Interviewer: Which surface does the binder cover? The target is a DNA-binding response regulator from Alicyclobacillaceae, possibly just one domain of it.

Its sequence: MRVLLVEDEPGLIEFLTLELELQGVAVDVAPDGESGLALAREHPYDLLLVDIMLPGMNGIELCQAVRMFSNVPLIMLTARGSVADRVDGLNAGADDYLVKPFAIEELWARMRALRRRHEASSTTFRFGETTVQMDLHRVVYRGQDVDLTAREYDLLVYLLRHVNQTCSRNDLLERVWGFHTPGDTNVVDVYIGYLRQKLDPERKYIKTVRGQGYRLEVHDESP

The starting 82-residue minibinder: PSAEERRYLRRYDEFVKLAEELAKKHGVKPSPARVEFMADLLGKGKLAPEGAYWFLLNIVPSASEEEQKEILRRLKEIAAIQ

Predicted starting complex, target first:
């Protein structure tokens, strides 16, 4: 898990970094809202921890800005515990908030719960003009339903679950076709062609990685 | 014993005492291993008093504002032990 901590208090930064790293969490730190926003745009974090009280752009403003381009799980850290303060944070798009001082076990439990909920809600994927609704076994291209064979669909889903990662031809053969030993991978190439013809005729998203295999590449549309 | 070793042990012991006092006062039972880990870092000068402060507030999150200020004051004294 990779987390962005947006916090300006050095003691709290030190404490949270130590505690989260003991749990195997990679932590990046931004000391203000502007640098936090820049890092959130540049890197795919699994979760954001944002103090409301930041120099410059405050945590509420940061959350609002992040929500213009991302639904990443976000927990607000606040000294303010009133109902109005909690409502303001949630209305800005935060998924949860936590009043300081807090038990680290509570923070960790909330972080895990949001990660589980966010992963579960990610059953719809988009690339280019294609939308895939995995819970419905439905593929839409340019607003029209597309009929994929079972094998074409399984190949597409595997690539989506490994988006931006290279999938070797042998892995695809094993995982999609069920062959447990290296074999003739020509069928993989044929089915990639079928997917390209139906969903990516300009070859913008389904990439060949020479000597390695195939990768579905999806880039954030934000500037 | 070296000056560095005496400083380490005094910082370590004073931090553990403070954690035990707070635990007793607030009726909590923190992990001895976690207290010792933080005490070791503080004794080595690898944990700032402000970091140790947040650890102790994690143990006693119900501490009053006055108690929070006293905790930080004592931690700064511990870190200054020669």
């Amino acid at each position: 898990m990779r987390v962005l901590l947006v916090e300006d208090e050095p003691g709290l930064i030190e404490f949270l970094t130590l505690e989260l790293e003991l749990q195997g969490v990679a932590v990046d730190v931004a000391p203000d809202g502007e640098s936090g926003l820049a890092l959130a745009r540049e890197h795919p974090y699994d979760l954001l921890l944002v103090d409301i009280m930041l120099p410059g752009m405050n945590g509420i403003e940061l959350c609002q800005a992040v929500r213009m381009f991302s639904n990443v799980p976000l927990i607000m850290l606040t000294a303010r515990g009133s109902v109005a303060d909690r409502v303001d944070g949630l209305n800005a798009g935060a998924d949860d908030y936590l009043v300081k001082p807090f038990a680290i076990e509570e923070l960790w439990a909330r972080m895990r719960a949001l990660r589980r909920r966010h992963e579960a809600s990610s059953t719809t994927f988009r690339f280019g003009e294609t939308t895939v609704q995995m819970d419905l076994h439905r593929v839409v291209y340019r607003g029209q339903d597309v009929d994929l064979t079972a094998r074409e669909y399984d190949l597409l889903v595997y690539l989506l679950r490994h988006v931006n990662q290279t999938c070797s031809r042998n892995d695809l053969l094993e995982r999609v076709w069920g062959f447990h030993t290296p074999g003739d991978t020509n069928v993989v190439d044929v089915y990639i062609g079928y997917l390209r013809q139906k969903l990516d005729p300009e070859r913008k998203y389904i990439k060949t990685v020479r000597g390695q295999g195939y990768r579905l590449e999806v880039h954030d549309e934000s500037p | 014993p070296s000056a560095e070793e005496r400083r380490y042990l005094r910082r370590y012991d004073e931090f553990v005492k403070l954690a035990e006092e707070l635990a007793k006062k607030h009726g909590v039972k923190p992990s001895p291993a976690r207290v010792e880990f933080m005490a070791d870092l503080l004794g080595k000068g690898k944990l700032a008093p402000e970091g140790a402060y947040w650890f102790l507030l994690n143990i006693v999150p119900s501490a009053s504002e006055e108690e929070q200020k006293e905790i930080l004051r004592r931690l700064k004294e511990i870190a200054a032990i020669q």

Designer: It covers a helical face bearing the target's Gly11, Leu12, Phe15 and Leu18, bordered by Glu9, Glu14 and Glu19, plus the nearby stretch from Lys100 to Ile104. The binder's Trp54 lies across both parts. Every structure here is computed, and every effect comes from comparing predicted interfaces, with nothing measured.

Interviewer: The first round edits Glu50, in the binder's third helix, which grazes the target's Gly11. Is binding lost with Glu50Phe?

Designer: Yes, predicted binding declines from the baseline, our best design so far. The variant has no reliable pose, so I can only suggest that a bulky ring suits this spot poorly.

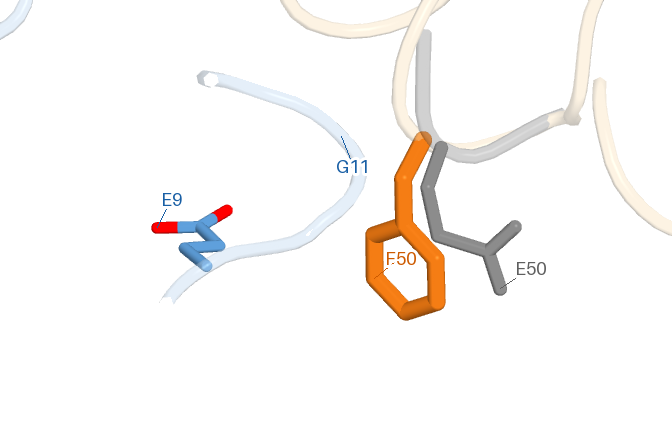
Glu50Phe near the target's Glu9 and Gly11, with the old side chain gray, the new one orange and target residues blue. Each close-up shows one of several predicted models, with close polar atoms joined by dashes; the description keeps to bonds found in a majority of the models.

Interviewer: The binder's Pro61, in a loop, rests against the target's Pro101. Verdict on Pro61Asn?

Designer: Detrimental, as modelled, and the binder's placement becomes uncertain. Asparagine may be a poor substitute for that ring-to-ring contact.

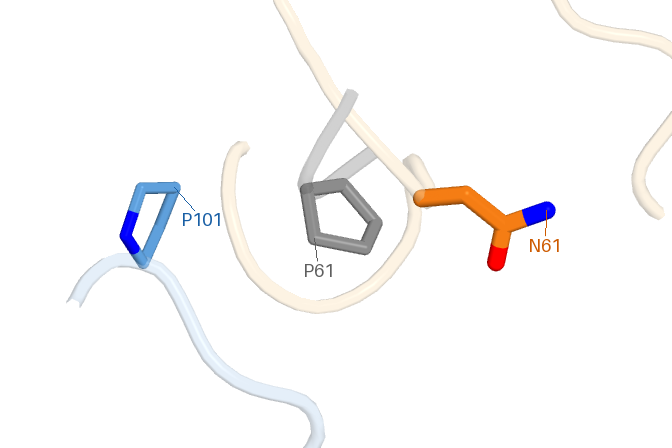
Pro61Asn, overlaid on the earlier pose, beside the target's Pro101.

Interviewer: Another binder loop residue, Leu47, packs against the target's Glu14. How does Leu47Asn look for binding?

Designer: Poor; predicted binding deteriorates, with no trustworthy pose. Leucine can cover the nonpolar stem of a glutamate, which a shorter, polar amide probably does less well.

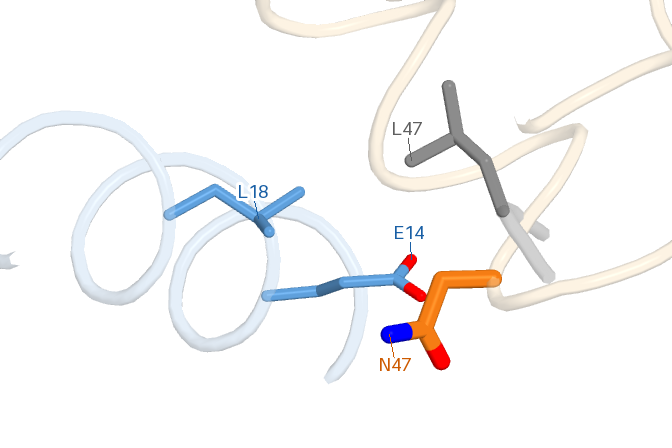
Leu47Asn, overlaid on the earlier pose, with the target's Glu14 and Leu18.

Interviewer: Back to the binder's Glu50, at the edge of the target's Gly11. True or false: Glu50Leu strengthens binding.

Designer: False; computed binding gets weaker, and the pose is doubtful. Both hydrophobic replacements fall short, hinting that the charge matters.

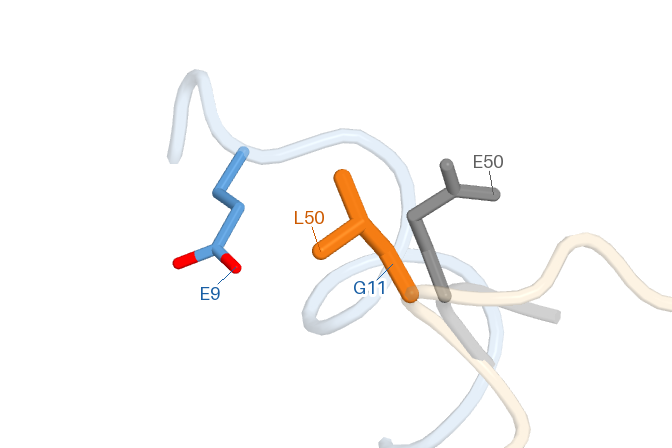
Glu50Leu near the target's Glu9 and Gly11.

Interviewer: Next door, the binder's Gly51 lightly touches the target's Gly11, Glu14 and Phe15. Tell me if Gly51Asn compromises binding.

Designer: Yes, binding is predicted to suffer, though no dependable pose shows how. Glycine lets helices approach closely, so there may be no room for a side chain.

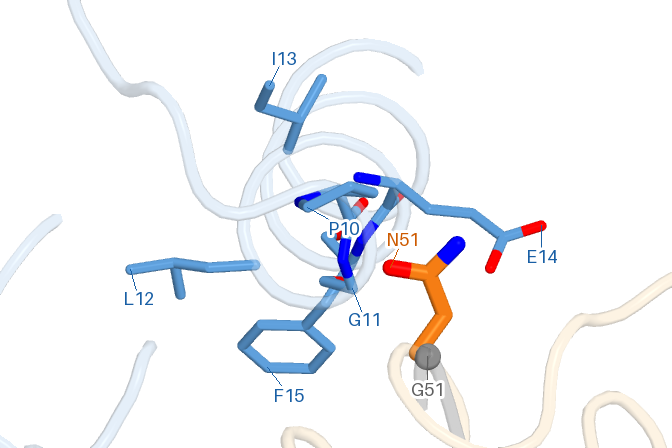
Gly51Asn, overlaid on the earlier pose, facing the target's Pro10 through Phe15.

Interviewer: Met38, in the binder's second helix, just reaches the target's Glu19. Might Met38Asn be expected to bind more poorly?

Designer: Yes, poorer binding is expected, with an unsettled pose. Asparagine can hydrogen-bond to glutamate, but may be too short to do so from here.

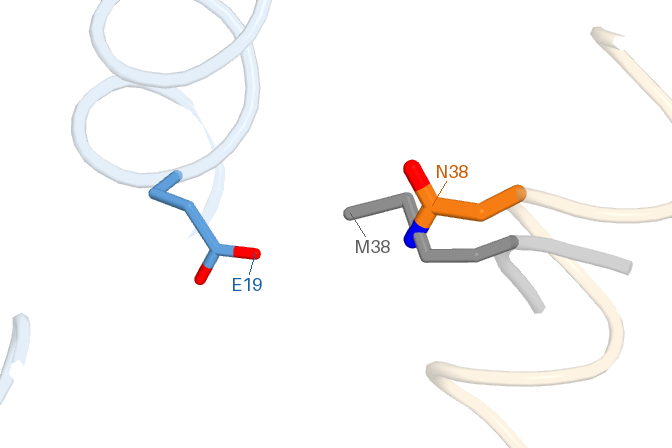
Met38Asn near the target's Glu19.

Interviewer: Leu57, in the binder's third helix, lies against the target's Pro101. Is binding lost with Leu57Tyr?

Designer: Yes, it declines in the prediction, which offers no firm pose. Aromatic rings often pair well with proline, but tyrosine may be too large here.

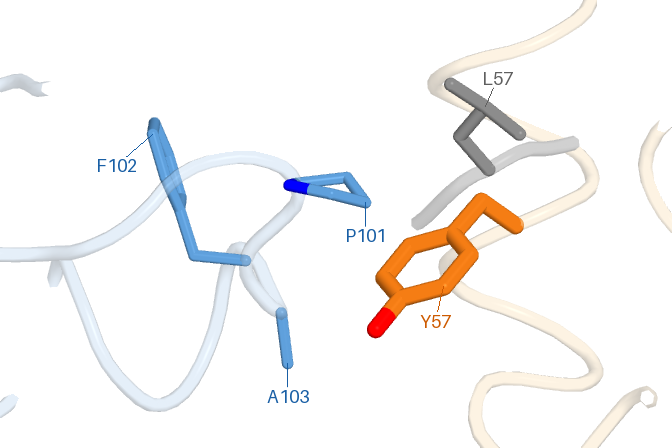
Leu57Tyr with the target's Pro101, Phe102 and Ala103.

Interviewer: Gln68, in the binder's fourth helix, skims the same target proline. Verdict on Gln68Trp?

Designer: Detrimental, by the prediction, and the arrangement is unclear. A large, rigid ring may fit this margin less easily than a flexible polar chain.

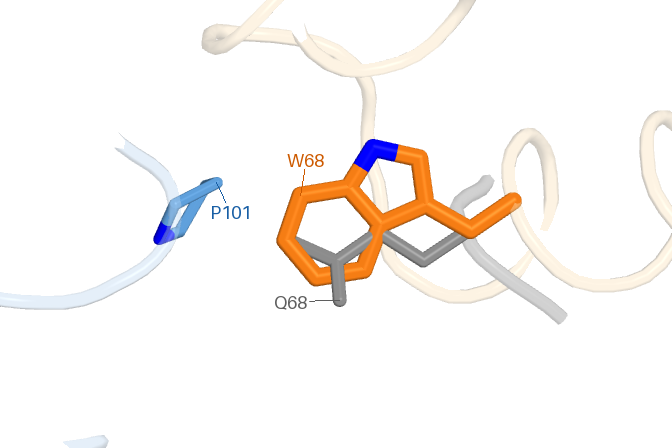
Gln68Trp near the target's Pro101.

Interviewer: Return to the binder's Leu47, against the target's Glu14. How does Leu47Tyr look?

Designer: Poor; modelled binding deteriorates, without a convincing pose. Neither a small amide nor a large ring replaces leucine, suggesting that its shape matters.

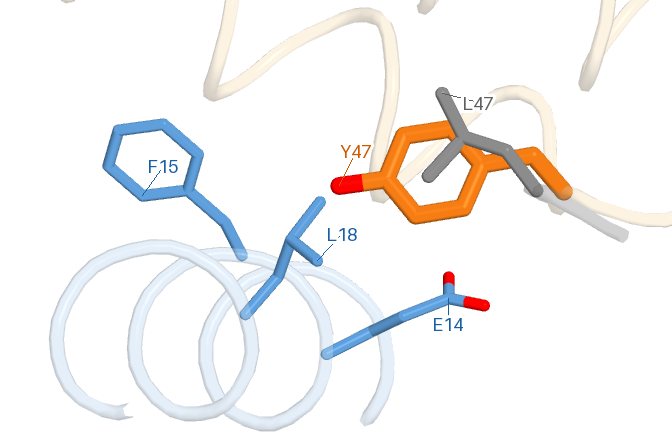
Leu47Tyr with the target's Glu14, Phe15 and Leu18.

Interviewer: Arg34, in the binder's second helix, forms a salt bridge with the target's Glu19. True or false: Arg34Met strengthens binding.

Designer: False; predicted binding gets weaker, and the pose is unreliable. Methionine is long but uncharged, so losing the salt bridge is a plausible cause. The starting design remains the baseline.

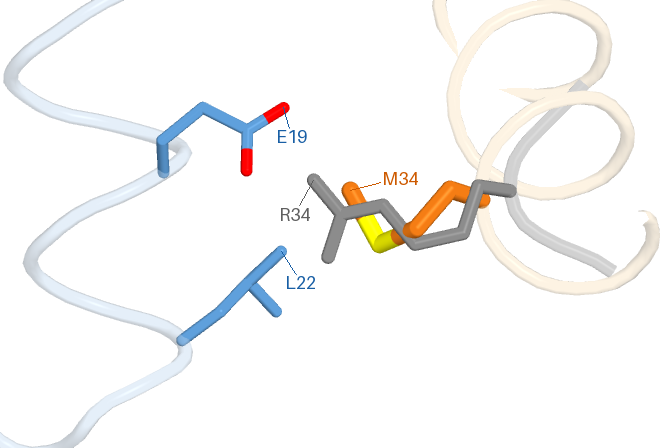
Arg34Met with the target's Glu19 and Leu22.

Interviewer: Take the binder's Met38 again, with its faint contact to the target's Glu19. Tell me if Met38Tyr compromises binding.

Designer: It doesn't; it greatly strengthens predicted binding and becomes the baseline. Tyrosine packs against the target's Phe15, Leu18 and Glu19, and hydrogen-bonds to Glu19, although the binder's Pro61 eases away from the target's Pro101. The ring probably covers nonpolar surface while carrying its hydroxyl to the acid, a reach asparagine lacks.

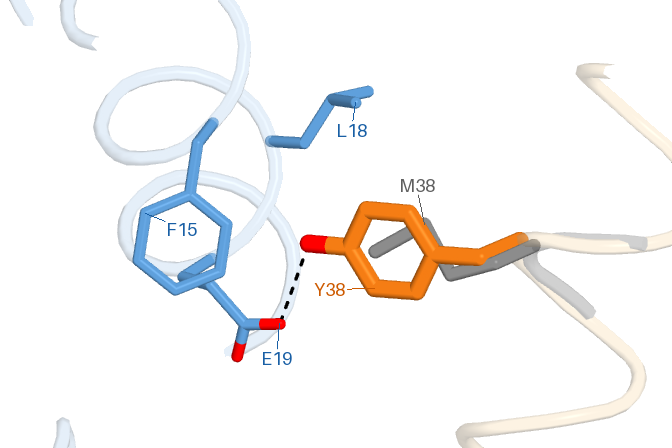
Met38Tyr with the target's Phe15, Leu18 and Glu19.

Interviewer: On this baseline, the binder's Glu50 still grazes the target's Gly11. Might Glu50His be expected to bind more poorly?

Designer: Yes, much poorer binding is expected. Histidine makes the same marginal contact, so the contacts don't explain it. All the replacements tried remove a negative charge, which might support the binder's own structure.

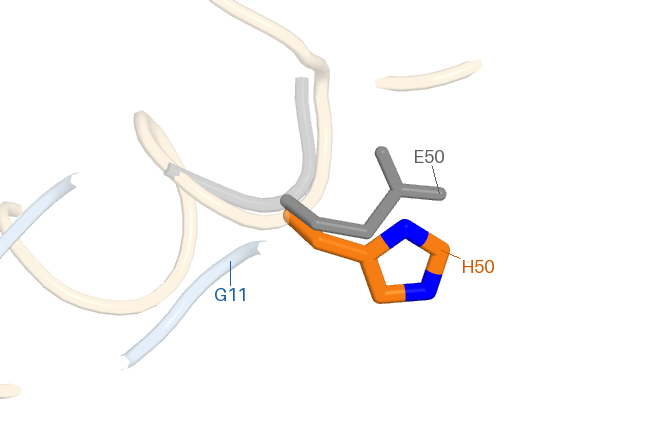
Glu50His beside the target's Gly11.

Interviewer: Ala48, in a binder loop, hydrogen-bonds through its backbone to the target's Glu14. Is binding lost with Ala48Ser?

Designer: No, the prediction shows a gain, and the edit joins the baseline. Serine keeps the backbone bond and adds a side-chain hydrogen bond to Glu14. Its hydroxyl likely secures the acid while adding little bulk.

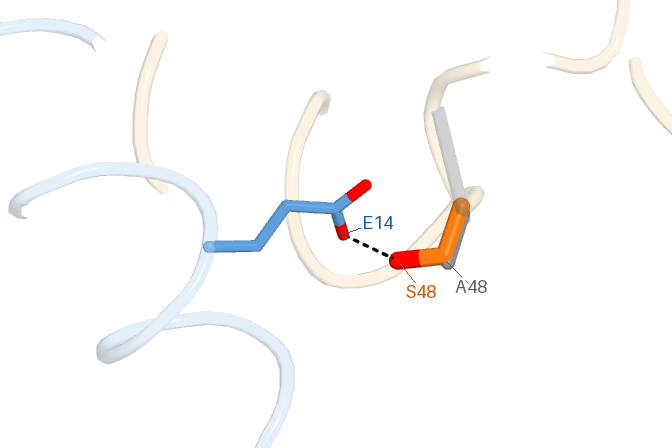
Ala48Ser with the target's Glu14.

Interviewer: The binder's Pro61 now only brushes the target's Pro101. Verdict on Pro61Gln?

Designer: Neutral, as computed, so proline stays. Glutamine packs against the target's Phe102 and Ala103, perhaps offsetting the loss of proline's rigidity. Asparagine fared worse, but it is shorter and came on a different baseline.

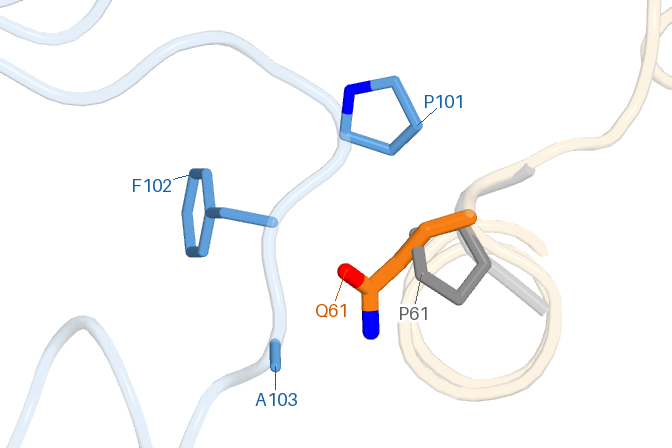
Pro61Gln with the target's Pro101, Phe102 and Ala103.

Interviewer: The binder's Gln68 also remains on the fringe of the target's Pro101. How does Gln68Arg look?

Designer: Unremarkable, with predicted binding about the same, so glutamine stays. Arginine sits more fully against Pro101 without an evident benefit. This edge seems to tolerate long, flexible polar chains.

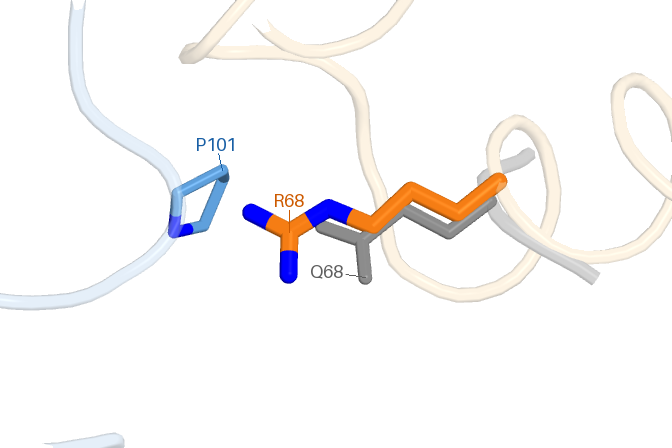
Gln68Arg beside the target's Pro101.

Interviewer: The binder's Leu47 still packs against the target's Glu14. True or false: Leu47Ala strengthens binding.

Designer: False; modelled binding gets far weaker. Alanine hardly reaches Glu14. Together with the asparagine and tyrosine results, that suggests a need for a medium-sized hydrophobic side chain.

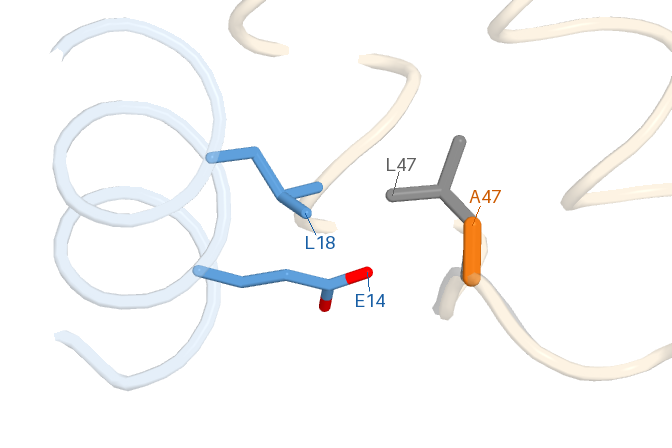
Leu47Ala with the target's Glu14 and Leu18.

Interviewer: Asn58, in the binder's third helix, packs against the target's Phe15, Ala103 and Ile104, and hydrogen-bonds to the backbone of Phe102. Tell me if Asn58Ser compromises binding.

Designer: It doesn't; it strengthens predicted binding and enters the baseline. Serine retains only the Phe15 contact, so its own contacts don't account for the gain. Perhaps a smaller residue lets the surrounding surfaces settle together.

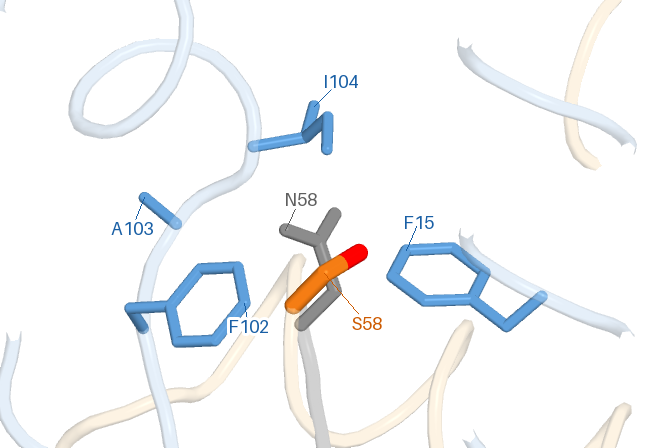
Asn58Ser with the target's Phe15, Phe102, Ala103 and Ile104.

Interviewer: With that serine beside it, the binder's Leu57 still rests on the target's Pro101. Might Leu57Tyr be expected to bind more poorly here?

Designer: Yes, far poorer binding is expected, so leucine stays. Tyrosine still meets Pro101, but the binder's Pro61 loses its packing with the target's Phe102, while the binder's Phe37 gains contact with the target's Leu18. The larger ring may shift the binder, which would also fit its earlier result.

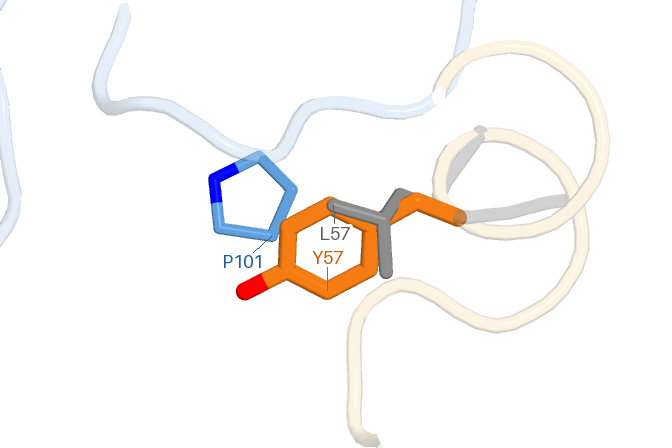
Leu57Tyr beside the target's Pro101.

Interviewer: Which design comes out best overall?

Designer: Met38Tyr+Ala48Ser+Asn58Ser, predicted to bind far better than the start, with a confidently modelled interface.

Its sequence: PSAEERRYLRRYDEFVKLAEELAKKHGVKPSPARVEFYADLLGKGKLSPEGAYWFLLSIVPSASEEEQKEILRRLKEIAAIQ

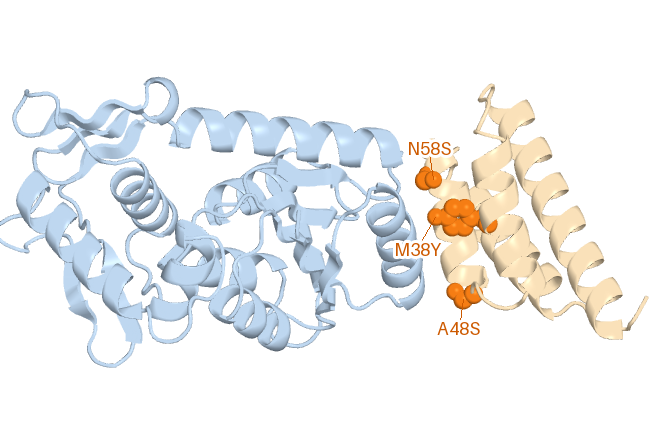
The final complex, with the target pale blue, the binder pale orange and the side chains that differ from the start as orange spheres.

Interviewer: What does this target want from a binder?

Designer: The predictions favor nonpolar cover for the target's Phe15, Leu18, Leu22 and Pro101. The binder's Trp54 spans the center and hydrogen-bonds to the target's Glu9, supported by the binder's Phe37, Leu41 and Phe55, though none of these is tested by an edit.

They also favor partners for the target's acids. The binder's Tyr38 combines packing with a hydrogen bond to the target's Glu19, its Arg34 forms salt bridges with Glu19 and Glu105, and its Ser48 hydrogen-bonds to Glu14.

Elsewhere on the binder, they favor leucine at 47 and 57, glycine at 51, a small serine at 58 and glutamate at 50. Position 61 accepts proline or glutamine, and 68 glutamine or arginine. They disfavor aromatic bulk at 47, 50, 57 and 68, shortening 38 or 47, and removing the charge at 34 or 50. Extra contacts alone don't guarantee better predicted binding; size and chemistry have to suit the spot.